# Mutating a minibinder against a polymerase beta nucleotidyltransferase domain-containing protein

Our target was a polymerase beta nucleotidyltransferase domain-containing protein from unclassified Candidatus Rokubacteria.

Target sequence: MYPVMGAGQVAPQEIVSARIAQVLSAFPQVEGGYLFGSFLEREDFRDIDVALRFSEAAGSPAVLRKLASRIGRELEKALSPRREVDVRILNAAPVAFQHAVVKRGKSVFVRDEARRIRYEAALLSAYLDYQETLEWFNRRFLAGIP

Starting binder sequence: SEEEEKLKELIRQMGEQLYREGKMSKEDMELFIMMGEMVVNQKAPLSELKLFQRKFLKSIMGLSEEEVEFIEERFDEKARRILSQ

Predicted complex (target, then binder):
């Protein structure tokens, strides 16, 4: 444990990240959590966007939506009044969205590092396939010349 | 042509069915239908429409090979009936 020195105090983003991780650790269905969106891109604190990856055994899309809603309420309670938390589900989300969260977001909770690494590696492969498909479609049907 | 309109209707039905089954988001359904209709409008052969479907299901939706094959079989059966009429 390292002491916090005067003018070098922990930044608000790190405090927020630690509290999010604490909340998420209490939900065994949660495999990982990411901060993304304007909270990471701006100096001021507005809405906090959190993306969650659930275990495969966590349930149907309807179950995941209920879990995400409950987790969102717990996050808002833990982060203090007047902060809105928007929770997004990564499971089965569009590949481009998942890739954007992983690439430009910040990982704040990881239940198992090996599973995270496998997820992110598979996602990169899927994203490259996604890009290739769009390029193929554009060349064949939008740009005109084969 | 009448054949092209039948194929567009099949594409819409397939996208809507996958959405109702929870296999496709509403956004993915809308994209699938829009792109599929573009393929038909370009008068691509049926084999190329099927290639588009396969690429979409695998690369954009991320479905397993097994799931894709099941959906392709469903499409093939319906296309055969429509085009034989």
């Amino acid at each position: 444990m390292y002491p916090v020195m005067g003018a070098g105090q922990v930044a608000p983003q790190e405090i927020v990240s630690a509290r999010i991780a604490q909340v998420l650790s209490a939900f065994p269905q949660v495999e990982g959590g990411y901060l993304f969106g304007s909270f990471l891109e701006r100096e001021d604190f507005r809405d906090i966007d959190v993306a969650l990856r659930f275990s495969e055994a966590a349930g149907s899309p309807a179950v995941l939506r209920k879990l995400a809603s409950r987790i969102g309420r717990e996050l808002e309670k833990a982060l203090s009044p007047r902060r809105e938390v928007d929770v997004r589900i990564l499971n089965a989300a569009p590949v481009a969205f998942q890739h954007a969260v992983v690439k430009r977001g910040k990982s704040v909770f990881v239940r198992d590092e090996a599973r995270r690494i496998r997820y992110e590696a598979a996602l990169l492969s899927a994203y490259l396939d996604y890009q290739e498909t769009l390029e193929w479609f554009n060349r064949r049907f939008l740009a005109g010349i084969p | 042509s009448e054949e092209e309109e039948k194929l567009k209707e099949l594409i819409r039905q397939m996208g809507e069915q996958l959405y109702r089954e929870g296999k496709m988001s509403k956004e993915d359904m809308e994209l699938f239908i829009m792109m599929g209709e573009m393929v038909v409008n370009q008068k691509a052969p049926l084999s190329e429409l099927k290639l588009f479907q396969r690429k979409f299901l695998k690369s954009i939706m991320g479905l397993s090979e097994e799931e894709v094959e099941f959906i392709e079989e469903r499409f093939d059966e319906k296309a055969r009936r429509i085009l034989s009429q």

Every complex here was modelled, and every binding outcome was predicted from those models rather than measured.

## K23Y, S25D and L63F

We began with the binder's loops, where Lys23, Ser25 and Leu63 had no lasting contact with the target. The modelled interaction got much stronger, and this mutant became the working design.

Of the new residues, only Phe63 reached the target, grazing Ala92. Elsewhere, binder Ile60 gained a backbone hydrogen bond with target Val95, and binder Met61 settled against target Pro94. The binder may have seated itself better, though no single mutation could be credited.

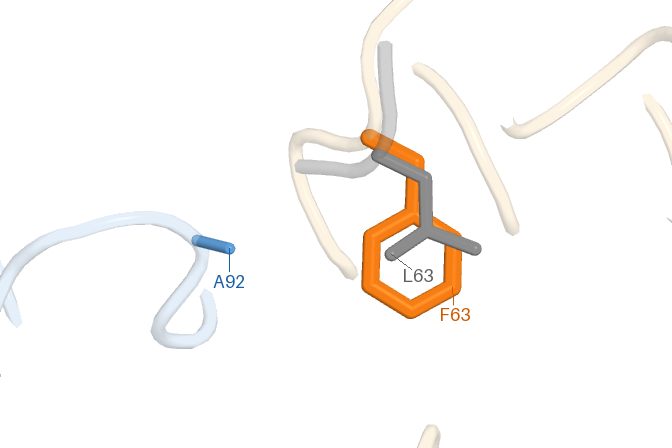
L63F beside target Ala92, with the old binder overlaid on the new pose, the old side chain gray, the new one orange and the target blue. Here and below, any dashes link polar atoms that lie close in one sampled model; a bond that most other predictions lack is treated as absent in the text.

## E48L and L51Q

In the binder's third helix, Glu48 lay against target Arg140 and Phe141, forming a salt bridge with the arginine, while Leu51 touched target Trp136. Replacing both was predicted to impair binding severely.

The mutant could not be placed reliably on the target. Losing a charge pair, or putting a polar amide beside the tryptophan, could have been responsible.

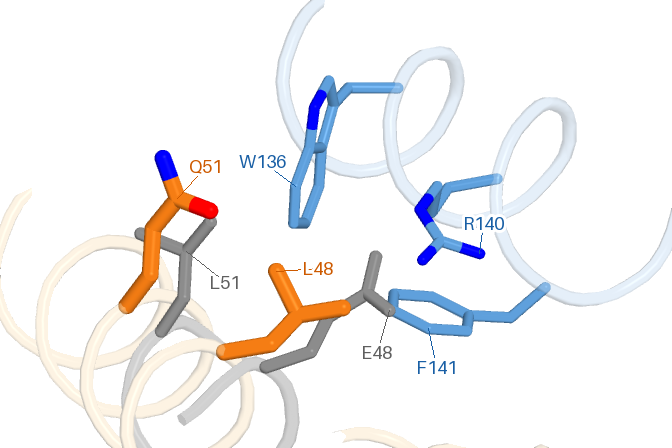
E48L and L51Q with target Trp136, Arg140 and Phe141.

## M38V, E48I and M61F

Here Glu48, the partner of target Arg140, changed along with binder Met38, which touched target Phe137, and Met61, which touched target Pro94. The result was a far weaker modelled interaction.

No dependable pose emerged. The missing acidic group was again a suspect, but exchanging flexible methionines for stiffer shapes may also have spoiled the fit.

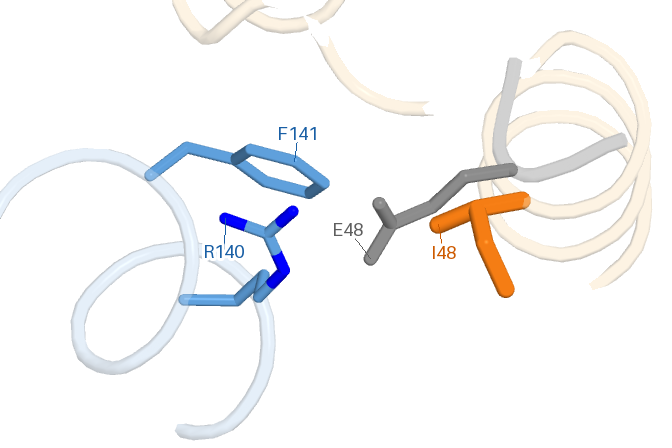
E48I overlaid on the earlier pose, near target Arg140 and Phe141.

## D28Y, Q42F and G62F

Aromatic rings replaced binder Asp28, beside target Pro94; Gln42, beside target Phe141; and Gly62, which just reached target Val95. The modelled interaction weakened.

Tyr28 still met the proline, Phe42 touched target Arg140 and Phe141, and Phe62 lay against target Val95, Gln98, Leu123 and Ala126. These broader contacts did not explain the loss, a reminder that touching more need not mean fitting better.

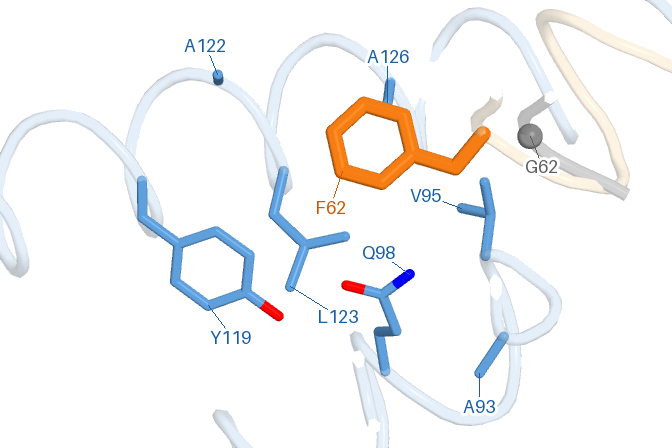
G62F among target residues including Val95, Gln98, Leu123 and Ala126.

## M38S, E48F and F52I

Binder Met38 and Phe52 both leaned on target Phe137, and Glu48 paired with target Arg140. Together, the mutations were predicted to impair binding greatly.

The model gave no trustworthy arrangement. Plausibly, the smaller side chains stripped hydrophobic cover from Phe137, while the ring at position 48 could not replace a negative charge.

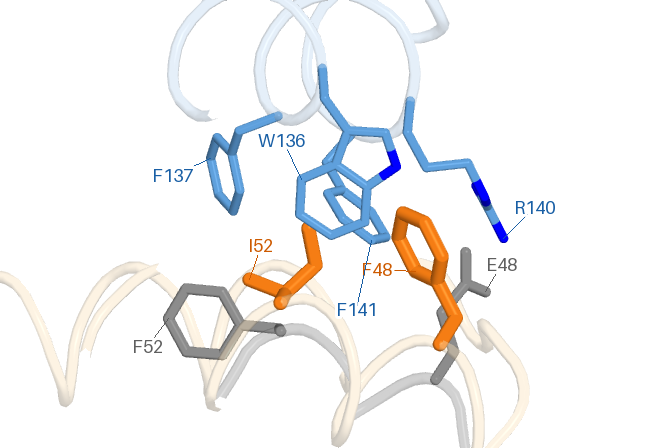
E48F and F52I overlaid on the earlier pose, with target Trp136, Phe137, Arg140 and Phe141.

## M24L and D28A

Binder Met24 sat in a loop without a steady partner, and Asp28, in the second helix, rested on target Pro94. This pair strengthened the modelled interaction and was carried into the working design.

Ala28 kept the proline contact, and the neighboring stretch now engaged. The backbones of binder Leu24 and Tyr19 hydrogen-bonded to target Arg65, and that of Glu21 to the backbone of target Ala62. A small, uncharged residue beside the proline may have let the loop approach, or leucine may have reshaped it.

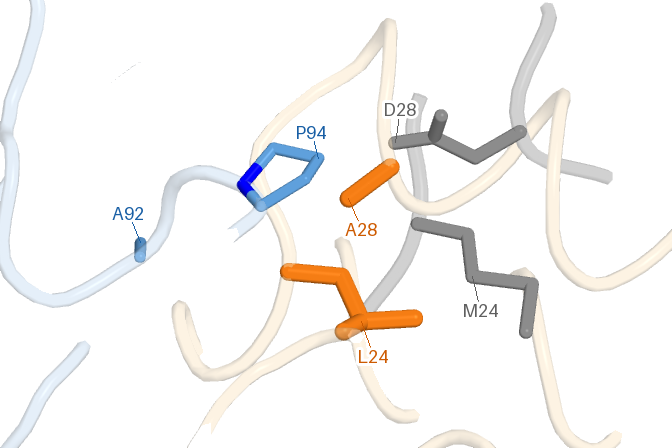
D28A and M24L with target Ala92 and Pro94.

## V39A

Val39, in the binder's second helix, touched both Phe137 and Phe141 of the target. Trimming it to alanine was predicted to impair binding.

Ala39 reached only Phe141. Binder Gln42 and Ala44 picked up contacts nearby, but the distant Tyr19 and Glu21 lost theirs. Valine's bulk probably helped seat the helix across both rings.

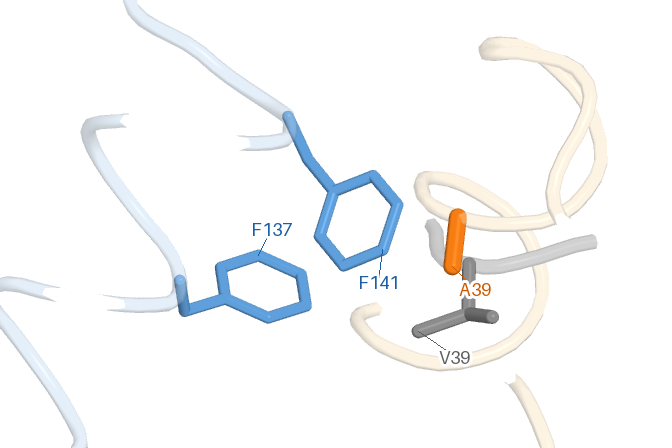
V39A beside target Phe137 and Phe141.

## G22N, Y23K and D25S

In the binder's first loop, Gly22 skimmed the target and Tyr23 rested on target Pro61. Asp25 formed a salt bridge with target Arg88 and lay against target Ala92 and Ala93, sharing a backbone hydrogen bond with the former. With all three replaced, the modelled interaction got weaker.

None of the new residues held a contact, and binder Tyr19 and Glu21 also let go. The loop may have depended on glycine's flexibility, the ring, the charge or some combination.

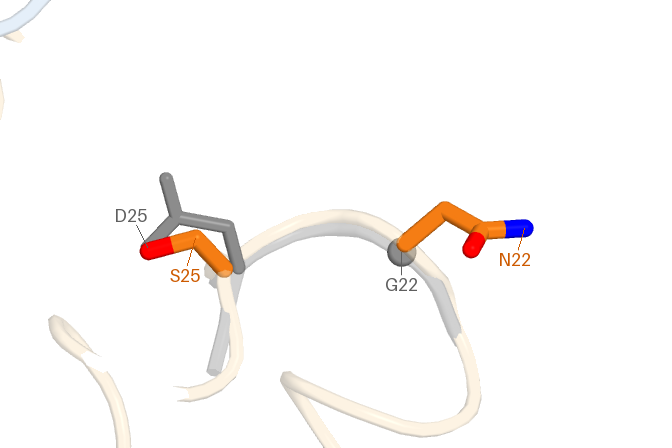
D25S and G22N, with the old binder overlaid on the new pose and no target residue near enough to draw.

## L24M, D25S and A28D

This mutant restored three starting residues, replacing binder Leu24, Asp25 and Ala28, whose target partners included Arg65, Arg88 and Pro94, respectively. The reversal was predicted to impair binding.

Met24 and Ser25 found no stable partners, Asp28 only brushed the proline, and binder Tyr19 and Glu21 disengaged. That suggested the loop and the end of the first helix gripped as a unit.

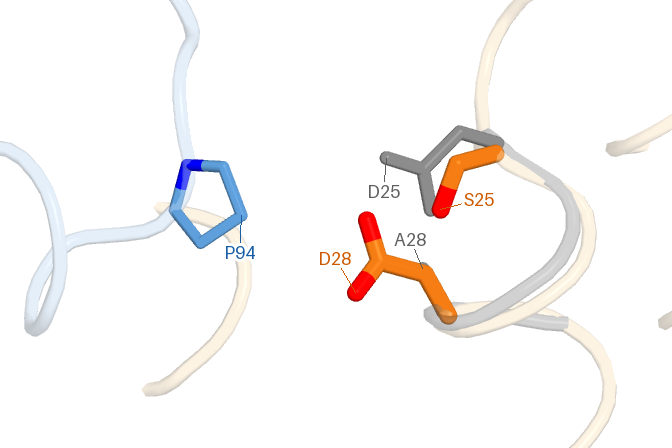
D25S and A28D near target Pro94, with the old binder overlaid on the new pose.

## A28Y, K55E and I60V

Binder Ala28 touched target Pro94, and Lys55 lay along target Trp136. Ile60 sat against target Tyr130 and Thr133 while its backbone bonded to target Val95. The modelled interaction became much weaker.

Without a reliable pose, the cause stayed uncertain. Glutamate generally suits an aromatic face less well than lysine, valine may have left a gap, and tyrosine may have crowded the loop.

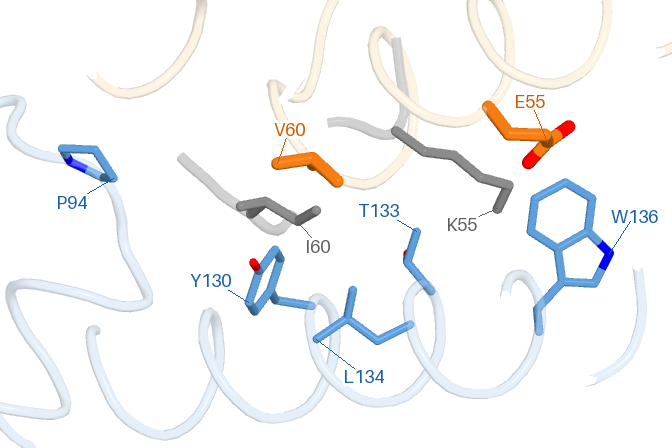
I60V and K55E with target Pro94, Tyr130, Thr133, Leu134 and Trp136.

## D25S and S59T

Binder Asp25 paired with target Arg88, while Ser59 touched target Asp129 and Thr133, hydrogen-bonding to the latter. These mutations were predicted to impair binding.

Thr59 kept the hydrogen bond and the aspartate contact, but Ser25 came free, as did binder Tyr19 and Glu21. The loop had released in every mutant carrying D25S, which pointed to the salt bridge, although that mutation was never tested alone.

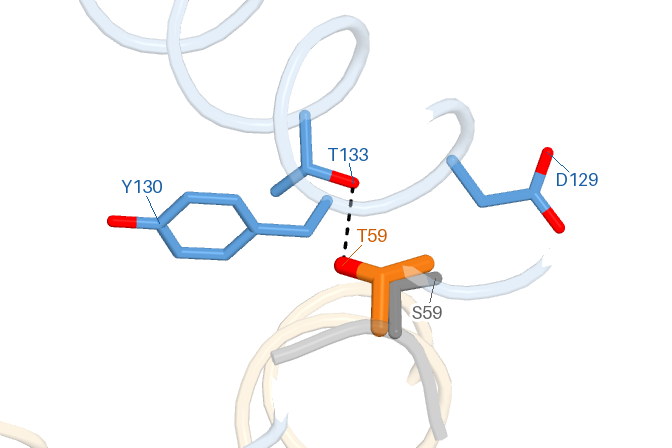
S59T beside target Asp129, Tyr130 and Thr133.

## Y19L

Tyr19, in the binder's first helix, lay against target Arg65 and hydrogen-bonded to it through the backbone. Leucine here gave a weaker modelled interaction.

Leu19 made no persistent contact, and the links from binder Glu21 to target Ala62, Tyr23 to target Pro61 and Asp25 to target Arg88 vanished too. A flat ring suits the flat end of arginine, and that pairing may have steadied the whole loop.

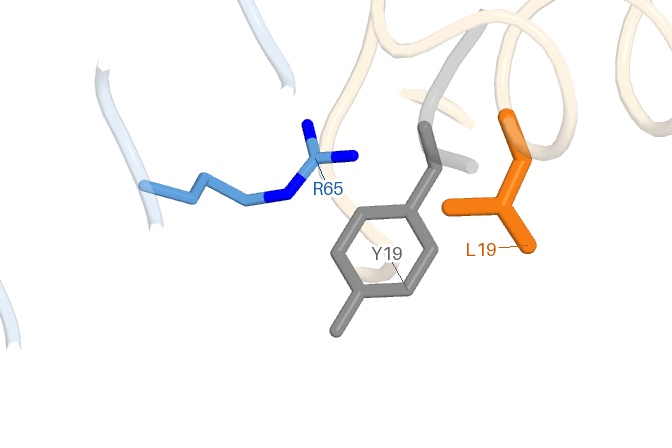
Y19L beside target Arg65.

## M38I

Met38, in the binder's second helix, touched target Phe137. Isoleucine was predicted to improve binding, and it joined the working design.

Ile38 kept that contact and also reached target Leu142. A hydrophobic side chain of similar size but less flexibility probably fitted this patch more snugly. Valine and serine had appeared here only alongside other mutations, including the loss of Glu48, so they offered no clean comparison.

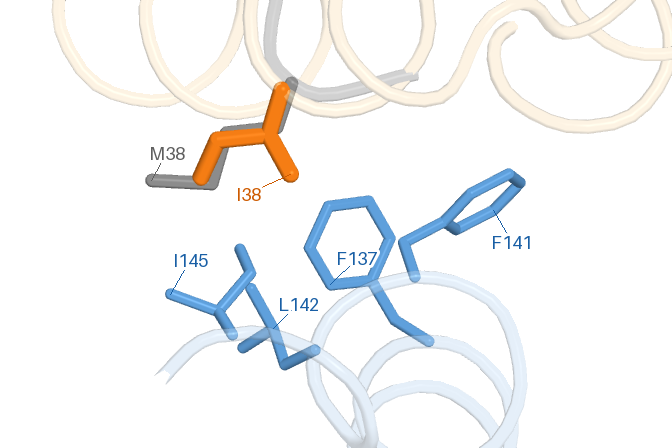
M38I among target Phe137, Phe141, Leu142 and Ile145.

## V39A, L57A and S59G

Three binder residues shrank: Val39, against target Phe137 and Phe141; Leu57, which had no regular target partner; and Ser59, against target Asp129 and Thr133. Predicted binding was essentially unchanged, and the working design stayed as it was.

Ala39 again lost Phe137, and Gly59 made only glancing contacts, with no hydrogen bond. However, binder Phe52 gained target Trp136, and Ile60 gained target Leu134. A closer approach of the third helix may have offset the cost of V39A.

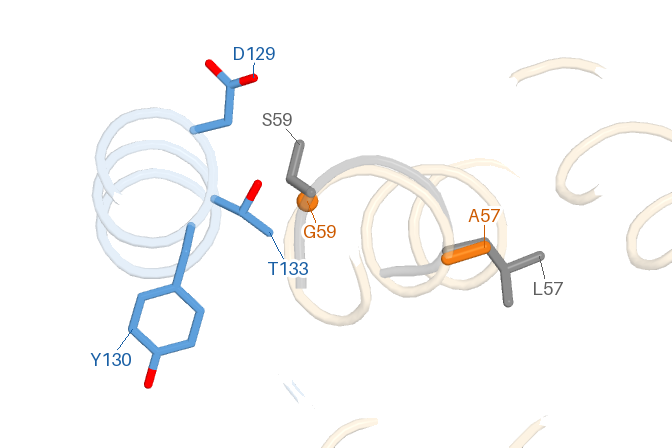
S59G and L57A with target Asp129, Tyr130 and Thr133.

## E21H and E48G

Binder Glu21 shared a backbone hydrogen bond with target Ala62, and Glu48 held its salt bridge to target Arg140. The modelled interaction weakened sharply.

No convincing placement was found, as with every earlier replacement of Glu48. Glycine removed the charge and may also have loosened the helix, though a contribution from His21 could not be excluded.

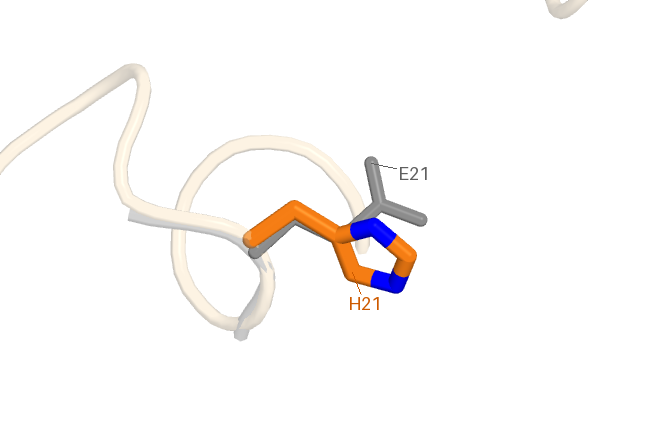
E21H overlaid on the earlier pose, with no target residue near enough to draw.

## I60K

Ile60, late in the binder's third helix, nestled against target Tyr130 and Thr133 and shared a backbone hydrogen bond with target Val95. Lysine in its place was predicted to impair binding drastically.

The model could not settle on a complex. Most likely, a charge was poorly tolerated where a branched hydrophobic side chain had been tucked away.

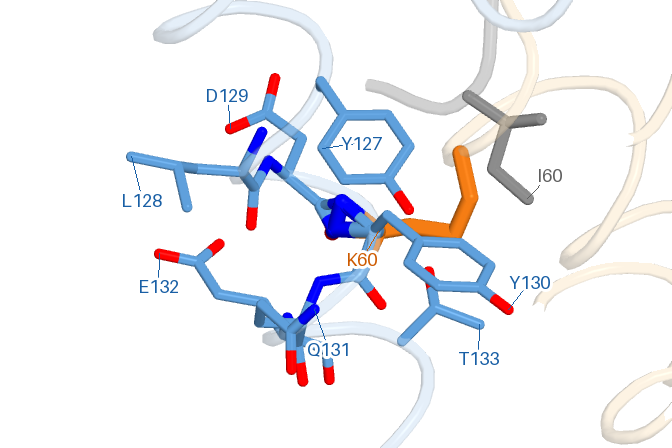
I60K beside the target stretch from Tyr127 to Thr133.

## V39A, Q42K and Q53V

Binder Val39 spanned target Phe137 and Phe141, Gln42 touched the latter ring, and Gln53 had no consistent contact. For this mutant, the modelled interaction got weaker.

Binder Ala39, Lys42 and Ala44 all met target Phe141, but position 39 no longer reached Phe137. This resembled V39A alone, which may have been enough to account for the loss.

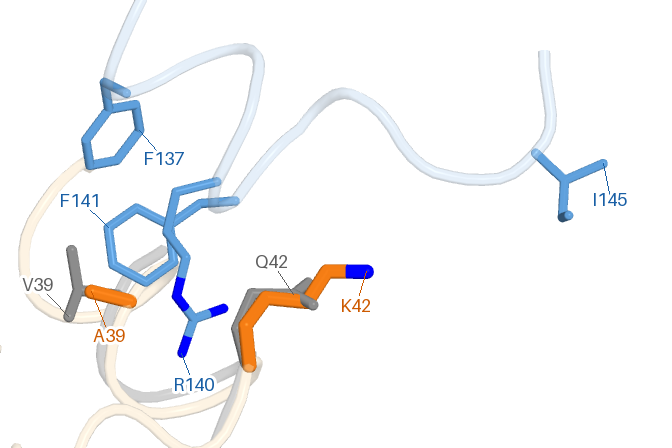
V39A and Q42K with target Phe137, Arg140, Phe141 and Ile145.

## K23Y, M24L, S25D, D28A, M38I and L63F together

The best design overall carried these six mutations, and its modelled interaction was far stronger than that of the starting binder.

Final binder sequence: SEEEEKLKELIRQMGEQLYREGYLDKEAMELFIMMGEIVVNQKAPLSELKLFQRKFLKSIMGFSEEEVEFIEERFDEKARRILSQ

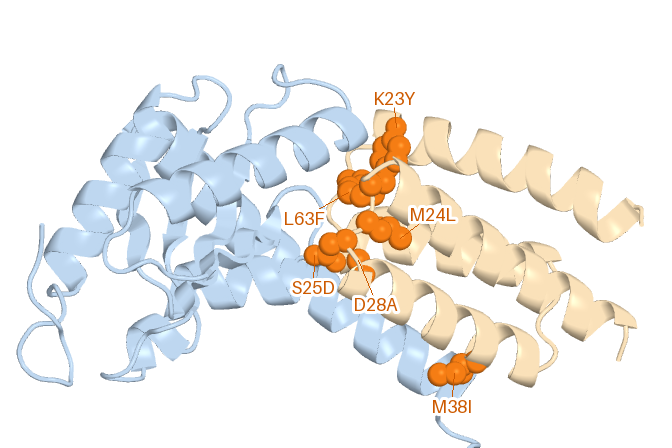
The final complex, with the target pale blue, the binder pale orange and the side chains that differ from the start as orange spheres.

So what did this target want? Along its helix bearing Tyr130, Trp136, Phe137 and Phe141, the predictions favored well-fitted hydrophobic side chains. Single mutations supported isoleucine at binder positions 38 and 60 and valine at 39, with binder Met35, Leu51, Phe52 and Lys55 completing that face. They also favored glutamate at 48, opposite target Arg140, although it was never changed alone.

At the other patch, the predictions favored a tyrosine at binder position 19 against target Arg65 and, on evidence from combined mutations, leucine at 24, aspartate at 25 facing target Arg88, and a small alanine at 28 beside target Pro94. They argued against putting lysine at 60, giving up the acidic residues at 25 and 48, shrinking position 39 without compensation, or adding aromatic bulk simply to cover more surface.